Client: What is the target, and where does the binder sit on it?

Consultant: It is a bacterial transmembrane protein, or possibly one domain of it. The site is mostly helical, with nonpolar side chains lying among charged and polar ones. All structures and binding outcomes here are computed predictions, not experimental measurements.

Client: This is the target sequence: MESAEGVLDFWFGQPADPVRNPACIRPRAVWFERDPAFDAECQHRFMDLHERAAAGELCDWRDEPRSSLALILLLDQVPRNLFRGSQRAFATDARARSVARHALARGQDLALPSVWRWFMYLPFEHSEELHDQRLSVSLFELLTMHHSGSDASLDWARRHLVVIERFGRFPHRNTALGRTSTPEEARFLQEPGSAF

And this is the starting design, an 84-residue minibinder: MAFLERVGNKKVKRNLEKLVESYYNFLPVIGEEGEFSEEELEEIFERAERRFYAMFEEIVRQAPELEGPSLEEFLEDFMEWANR

Structure prediction before any mutation:
Amino acid sequence: MESAEGVLDFWFGQPADPVRNPACIRPRAVWFERDPAFDAECQHRFMDLHERAAAGELCDWRDEPRSSLALILLLDQVPRNLFRGSQRAFATDARARSVARHALARGQDLALPSVWRWFMYLPFEHSEELHDQRLSVSLFELLTMHHSGSDASLDWARRHLVVIERFGRFPHRNTALGRTSTPEEARFLQEPGSAF
Amino acid sequence: MAFLERVGNKKVKRNLEKLVESYYNFLPVIGEEGEFSEEELEEIFERAERRFYAMFEEIVRQAPELEGPSLEEFLEDFMEWANR
């Protein structure tokens, strides 16, 4: 069974400690492009831990900033690597938001490097609720005030907000979720970059 | 938001407006979870207040033309507004 530190080491680069490993606070290509080897390692190491997270068995991880982030990764990011094309990729999004909300209330994001905060905020960017989308954009706006490397993340947050404002949901998820696209959504899905 | 209208620097005003909007979008996180005790809620509100106050200081520091007595006035007005 992997630990919270093992999740962070995998996601950010071992060791996940900016003092010992400055590279762990730099963006990684595997976060933005499908990588079969990264997905295979994710499945081998973290499938069981994801299932425990989904069952609510790792609630103690919410007590500290680093373990909270690891739990959020297991609920929000790891399923997207494990279950590509399936509704299961999104099944724990609501639980990830609950963990992220709890962490924000306690200021835990402020104890993390700027790049790591992206992943604490992404559960709100992934929500089909408008108020979560507005929170997502706000969090990234505040982050860019002192970390210019987050400008692209803010742009993505704004693009997500626009989609939810327009459709009330993410049309690119419709097939995986068994939802019928409206004619307007179908036209949107033909546009470059509509699947994110 | 009376203090925002008195801010002449356009960049600072824009950033302060974003900060105010962000506080409003953050309030449901800090005020609506039923899993927190009254003591925890007090700590959460105090922490949120310090967080947004620190962000305000950072914004104003980037605009040195606001140095001097007016800085303390803006910080006080923002904190009073943020606690409504």

Each step is compared with the incumbent, the best design so far. Is N15T a mutation I'd regret ordering?

Consultant: Probably; predicted binding gets worse. Asn15, in the binder's first helix, rests against target Met145, and threonine does too. Elsewhere, binder Lys18 loses touch with Met145, and binder Arg47 loses its hydrogen bond to the backbone of target Arg106. Threonine branches close to the backbone, which may suit this helix poorly.

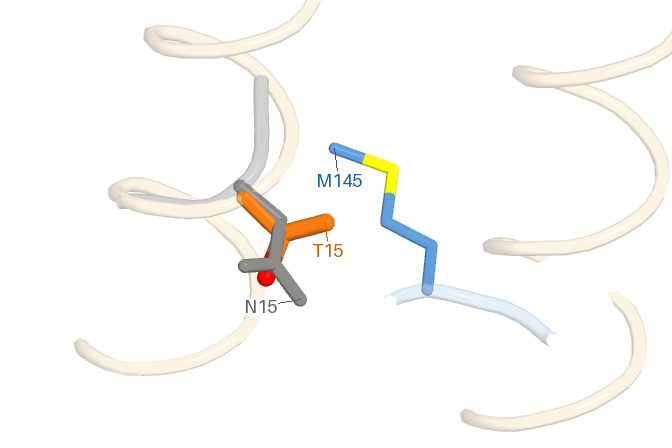
N15T beside target Met145, with the old side chain gray, the new one orange and the target's residues blue. The close-ups each come from a single predicted structure, whose polar contacts are dashed; a bond that most other predictions lack is treated as absent in the text.

Client: Hypothetically, would F26I make binding worse or better?

Consultant: Far worse, by prediction. Phe26 in the binder's first helix lies against target Leu104, while the isoleucine variant cannot be placed reliably on the target. Both side chains are hydrophobic, so the ring's reach and flat shape probably matter.

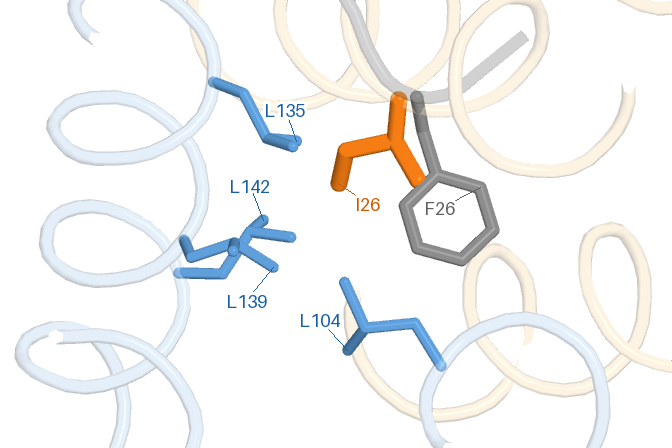
F26I with target Leu104, Leu135, Leu139 and Leu142.

Client: What does S22A do to binding?

Consultant: It strengthens predicted binding, and this variant becomes the incumbent. Either side chain at this first-helix position touches target Leu142. Binder Phe26 gains contact with target Leu135, although binder Arg47 loses its hydrogen bond to the backbone of target Arg106. Alanine favors helices and has no hydroxyl to satisfy, which plausibly makes it a better neighbor for leucine.

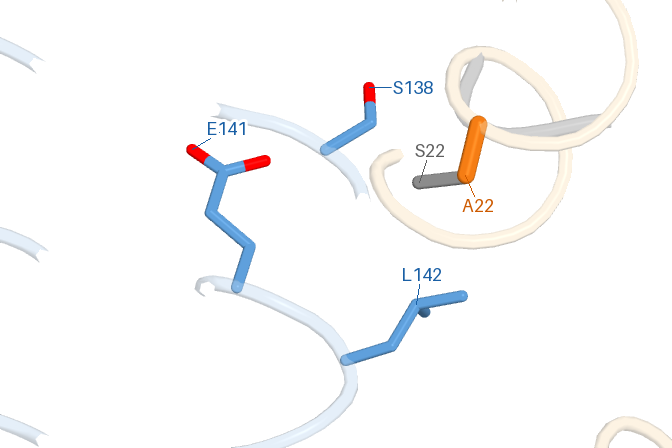
S22A with target Ser138, Glu141 and Leu142.

Client: Would I regret ordering F26R?

Consultant: Very likely; modelled binding is much worse. In the incumbent, binder Phe26 nestles among target Leu104, Leu135 and Leu139. With arginine, no dependable bound arrangement emerges. Burying a charge among leucines is probably costly, and given the isoleucine result, so is losing the ring.

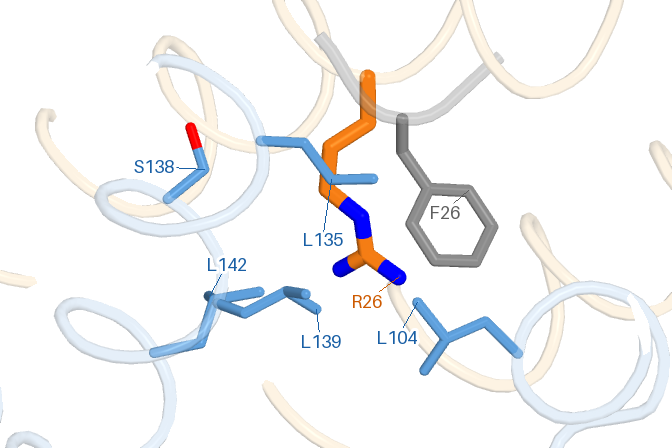
F26R with target Leu104, Leu135, Ser138, Leu139 and Leu142.

Client: Would R51F make this binder worse or better?

Consultant: Worse, in the predictions. Arg51, in the binder's second helix, forms a salt bridge with target Asp109 and leans on Leu110. Phenylalanine keeps Leu110 and reaches target Leu142, but cannot pair with the aspartate. Other contacts shift, with binder Phe26 losing target Leu135 and binder Phe52 losing Leu142. The new nonpolar contact apparently fails to repay those losses.

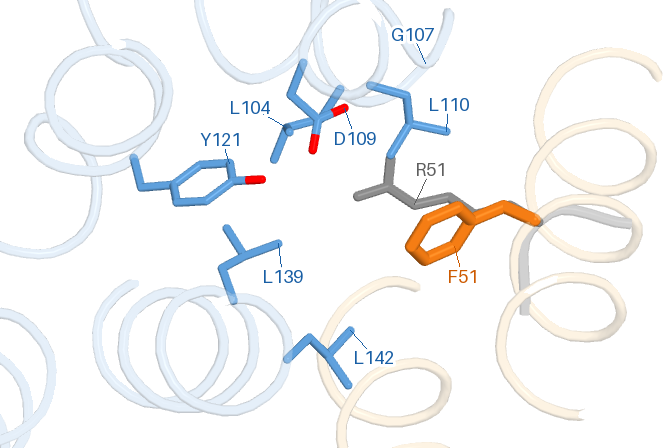
R51F with nearby target residues, including Asp109, Leu110 and Leu142.

Client: What does R51P do to binding?

Consultant: It weakens predicted binding sharply. Proline still touches target Leu110, but the salt bridge to Asp109 is again gone. Binder Phe26, Phe36 and Ile59 also lose contact with target Leu135, His102 and Met145, respectively. Proline lacks the backbone hydrogen that helps hold a helix together, so distortion may explain the larger penalty.

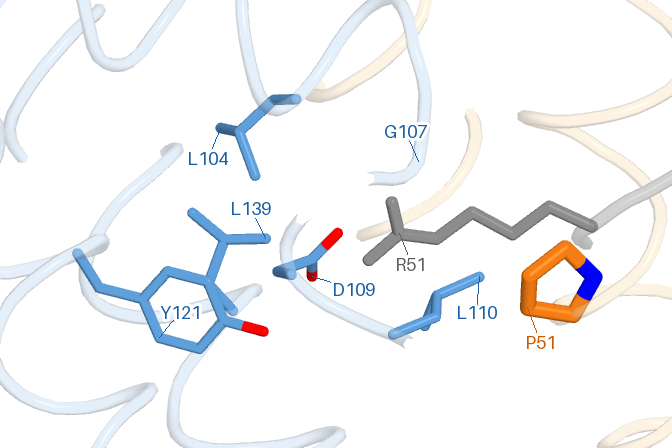
R51P with nearby target residues, including Asp109 and Leu110.

Client: Is N15F something I'd regret, binding-wise?

Consultant: Probably; computed binding declines. Like asparagine, phenylalanine meets target Met145. Among other shifts, binder Lys18 gains a salt bridge to target Glu141, while binder Phe52 loses target Leu142. These contacts don't clearly explain the decline, and Asn15 stays.

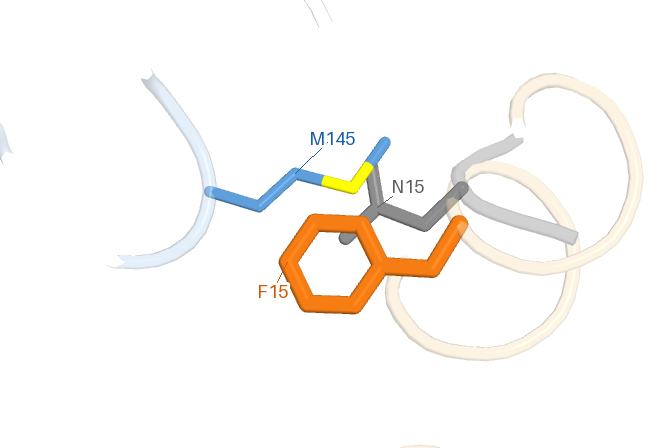
N15F beside target Met145.

Client: Suppose I choose E33S. Worse or better?

Consultant: Better, by prediction, so it joins S22A in the incumbent. Glu33, in the binder's loop, makes a salt bridge with target Arg101; serine touches that arginine without the charge pairing. Meanwhile, binder Val29 gains contact with target His131, binder Ile30 reaches Arg101, and binder Glu35 forms a hydrogen bond to target Ser98. The smaller residue may let its neighbors settle more closely, outweighing the salt bridge.

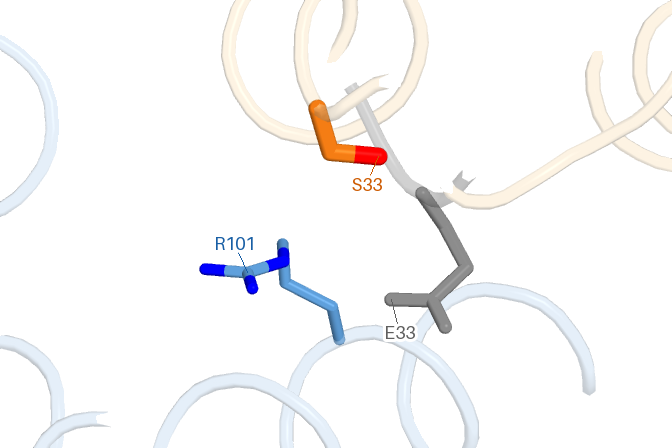
E33S near target Arg101, with the old binder laid onto the new pose.

Client: What does P28Y do to binding?

Consultant: Nothing notable; predicted binding holds steady, so the incumbent stays. Pro28 in the binder's first helix has no consistent target contact. Tyrosine lies against target His131 and hydrogen-bonds to it, while binder Ala22 gains contact with target Ser138. A new hydrogen bond can bring little when it merely replaces one to water, as may happen here.

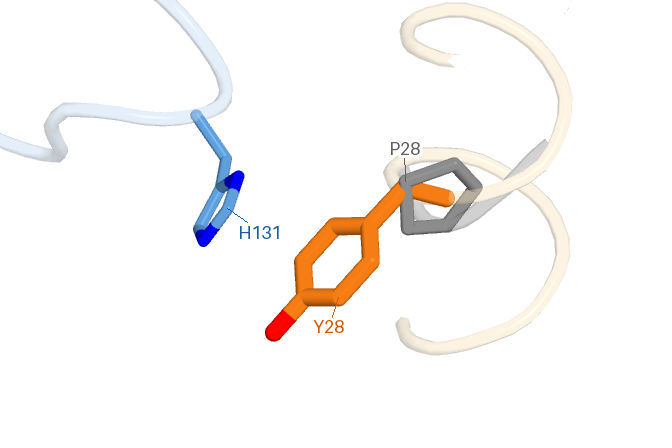
P28Y beside target His131.

Client: Would I regret ordering V20Y?

Consultant: No, it improves predicted binding and is carried forward with S22A and E33S. Neither valine nor tyrosine at this first-helix position keeps a steady hold on the target, so contacts don't explain the gain. An effect on the binder's own fold is possible, but that is conjecture.

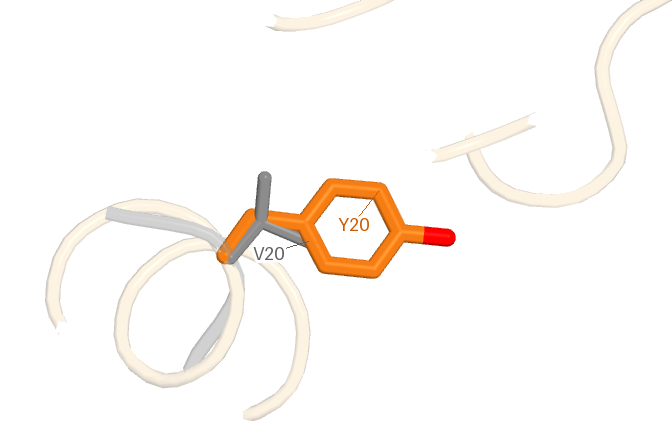
V20Y, with no target residue close enough to be drawn.

Client: Hypothetically, is binding worse or better with I30M?

Consultant: Neither, as modelled, and Ile30 stays. This first-helix isoleucine touches target Arg101, and the longer methionine also reaches Leu104 and Ala105. Binder Phe36 loses its own contact with Ala105, however, and binder Lys18 is no longer near the like charge of target Arg158. The gains and losses may simply cancel.

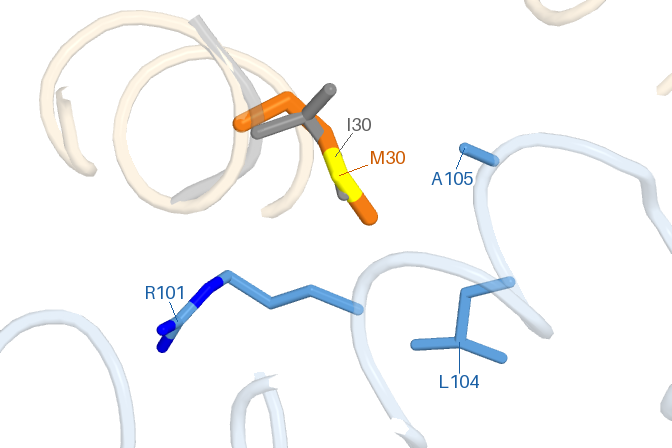
I30M with target Arg101, Leu104 and Ala105.

Client: What does E35D do to binding?

Consultant: Very little in the predictions, so it isn't kept. Glu35 in the binder's loop has a hydrogen bond to target Ser98 and a salt bridge with Arg101. The shorter aspartate preserves both, while its packing shifts from Ser98 to target His102. Either acid seems able to do the polar work.

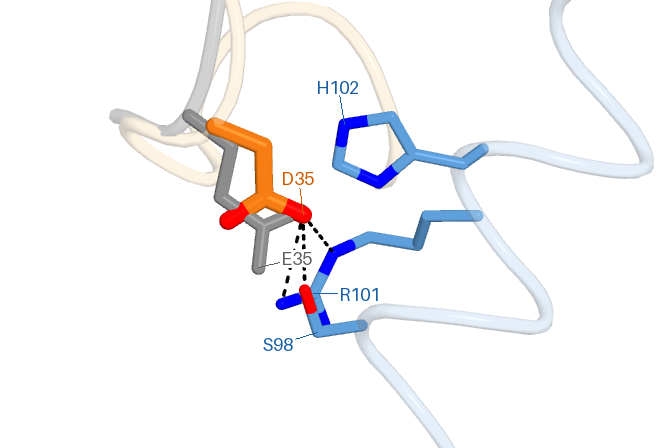
E35D with target Ser98, Arg101 and His102.

Client: Is I59L a mutation I'd regret?

Consultant: Not really; expected binding is about the same, and the incumbent stands. Both residues meet target Met145 from the binder's second helix, suggesting some freedom in nonpolar shape. Binder Asn25 loses a hydrogen bond to the backbone of target Arg134, with no evident net cost.

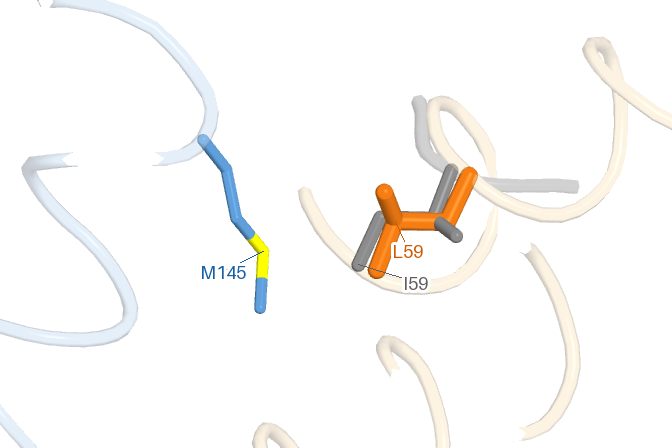
I59L beside target Met145.

Client: Would Y23M make binding worse or better?

Consultant: Neither, by prediction, so Tyr23 remains. This first-helix position has no lasting target contact with either side chain. Binder Phe26 picks up contact with target Leu135, but that indirect change appears too small to matter.

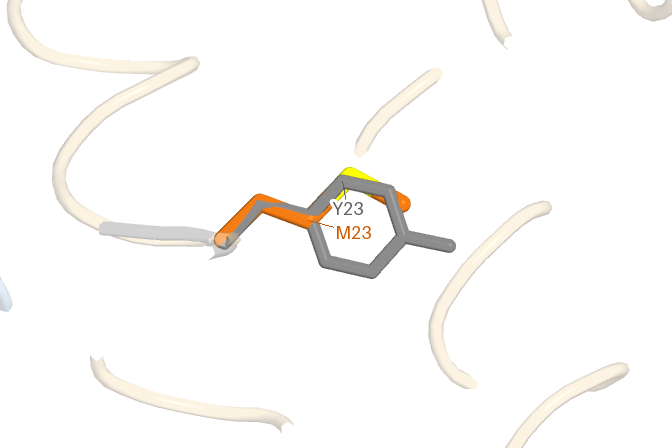
Y23M, with no target residue close enough to be drawn.

Client: How does P28N affect binding?

Consultant: Computed binding holds steady, and Pro28 stays. The binder's proline only grazes target His131, whereas asparagine hydrogen-bonds to it. As with tyrosine, bonding to this histidine seems to offer no net advantage.

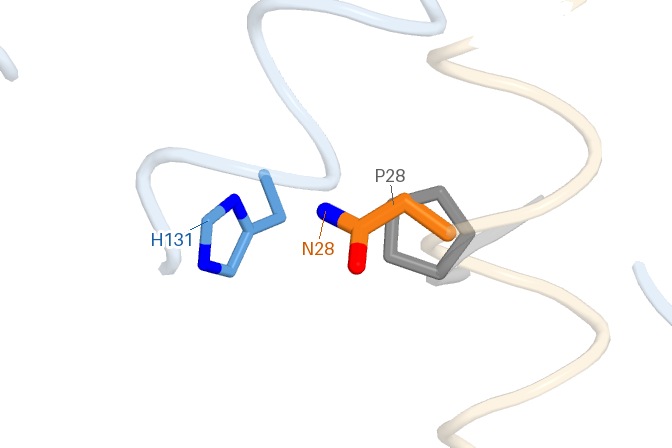
P28N beside target His131.

Client: Would I regret ordering L19D?

Consultant: Very likely; predicted binding falls steeply. Leu19 in the binder's first helix sits against target Leu142, and the aspartate variant yields no trustworthy placement. A short, charged side chain would probably have to shed water here, with only a leucine for a partner.

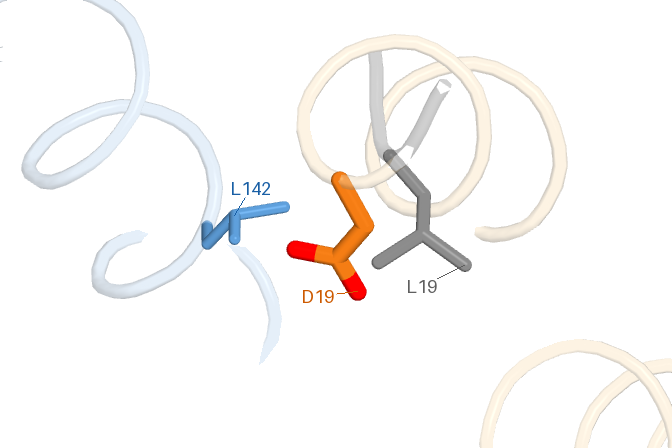
L19D near target Leu142, with the variant laid onto the earlier design's pose.

Client: Hypothetically, would V29K make binding worse or better?

Consultant: Far worse, as modelled. Val29 in the binder's first helix fits among target Arg101, Phe124, His131 and Leu135. With lysine, the predictions settle on no convincing complex. It is probably too long for that space, and it would bring a positive charge near Arg101.

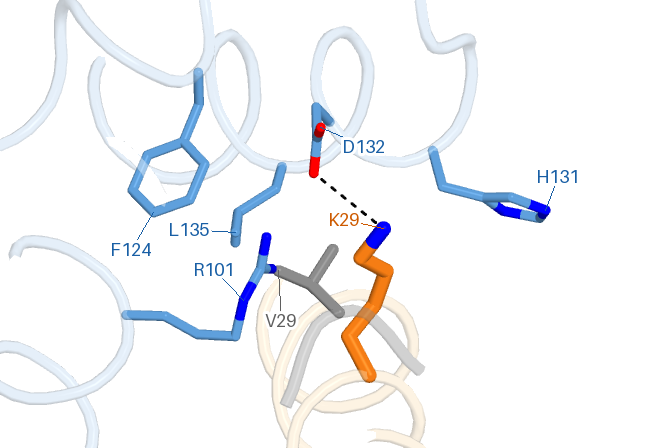
V29K with target Arg101, Phe124, His131, Asp132 and Leu135.

Client: Which design comes out best overall?

Consultant: The one carrying S22A, E33S and V20Y. Its predicted binding is far better than the starting design's, and its interface is modelled with confidence.

Its sequence is: MAFLERVGNKKVKRNLEKLYEAYYNFLPVIGESGEFSEEELEEIFERAERRFYAMFEEIVRQAPELEGPSLEEFLEDFMEWANR

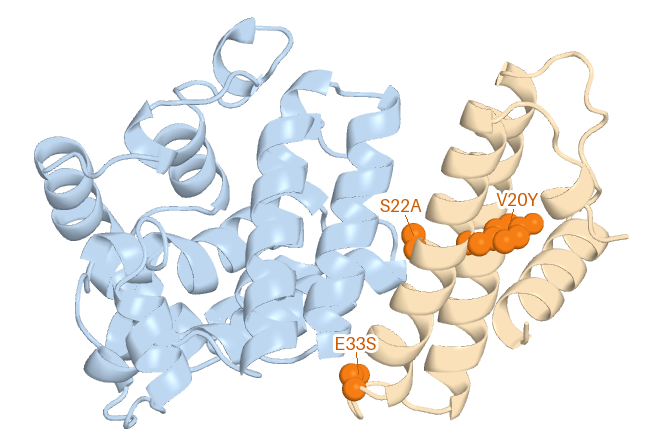
The whole final complex, with the target pale blue, the binder pale orange and the side chains that differ from the start as orange spheres.

Client: So what does this target want from a binder?

Consultant: The predictions favor a nonpolar face on the binder's first helix: Leu19 and a small Ala22 against target Leu142, aromatic Phe26 by target Leu104, and compact Val29 beside target Phe124 and Leu135. They disfavor the charged replacements tried at 19, 26 and 29, and even isoleucine is no substitute for the ring at 26.

Around that face, they favor binder Arg51 paired with target Asp109, and asparagine over threonine or phenylalanine at binder position 15. In the binder's loop, serine is preferred to glutamate at 33, and either acid at 35 serves target Ser98 and Arg101. Tyrosine is favored at binder position 20 for reasons the contacts don't reveal.

Binder positions 23, 28, 30 and 59 tolerate the mutations tried, but extra contacts there bring no predicted gain. Above all, the predictions favor preserving the close nonpolar fit, keeping charge out of it, and avoiding proline at 51.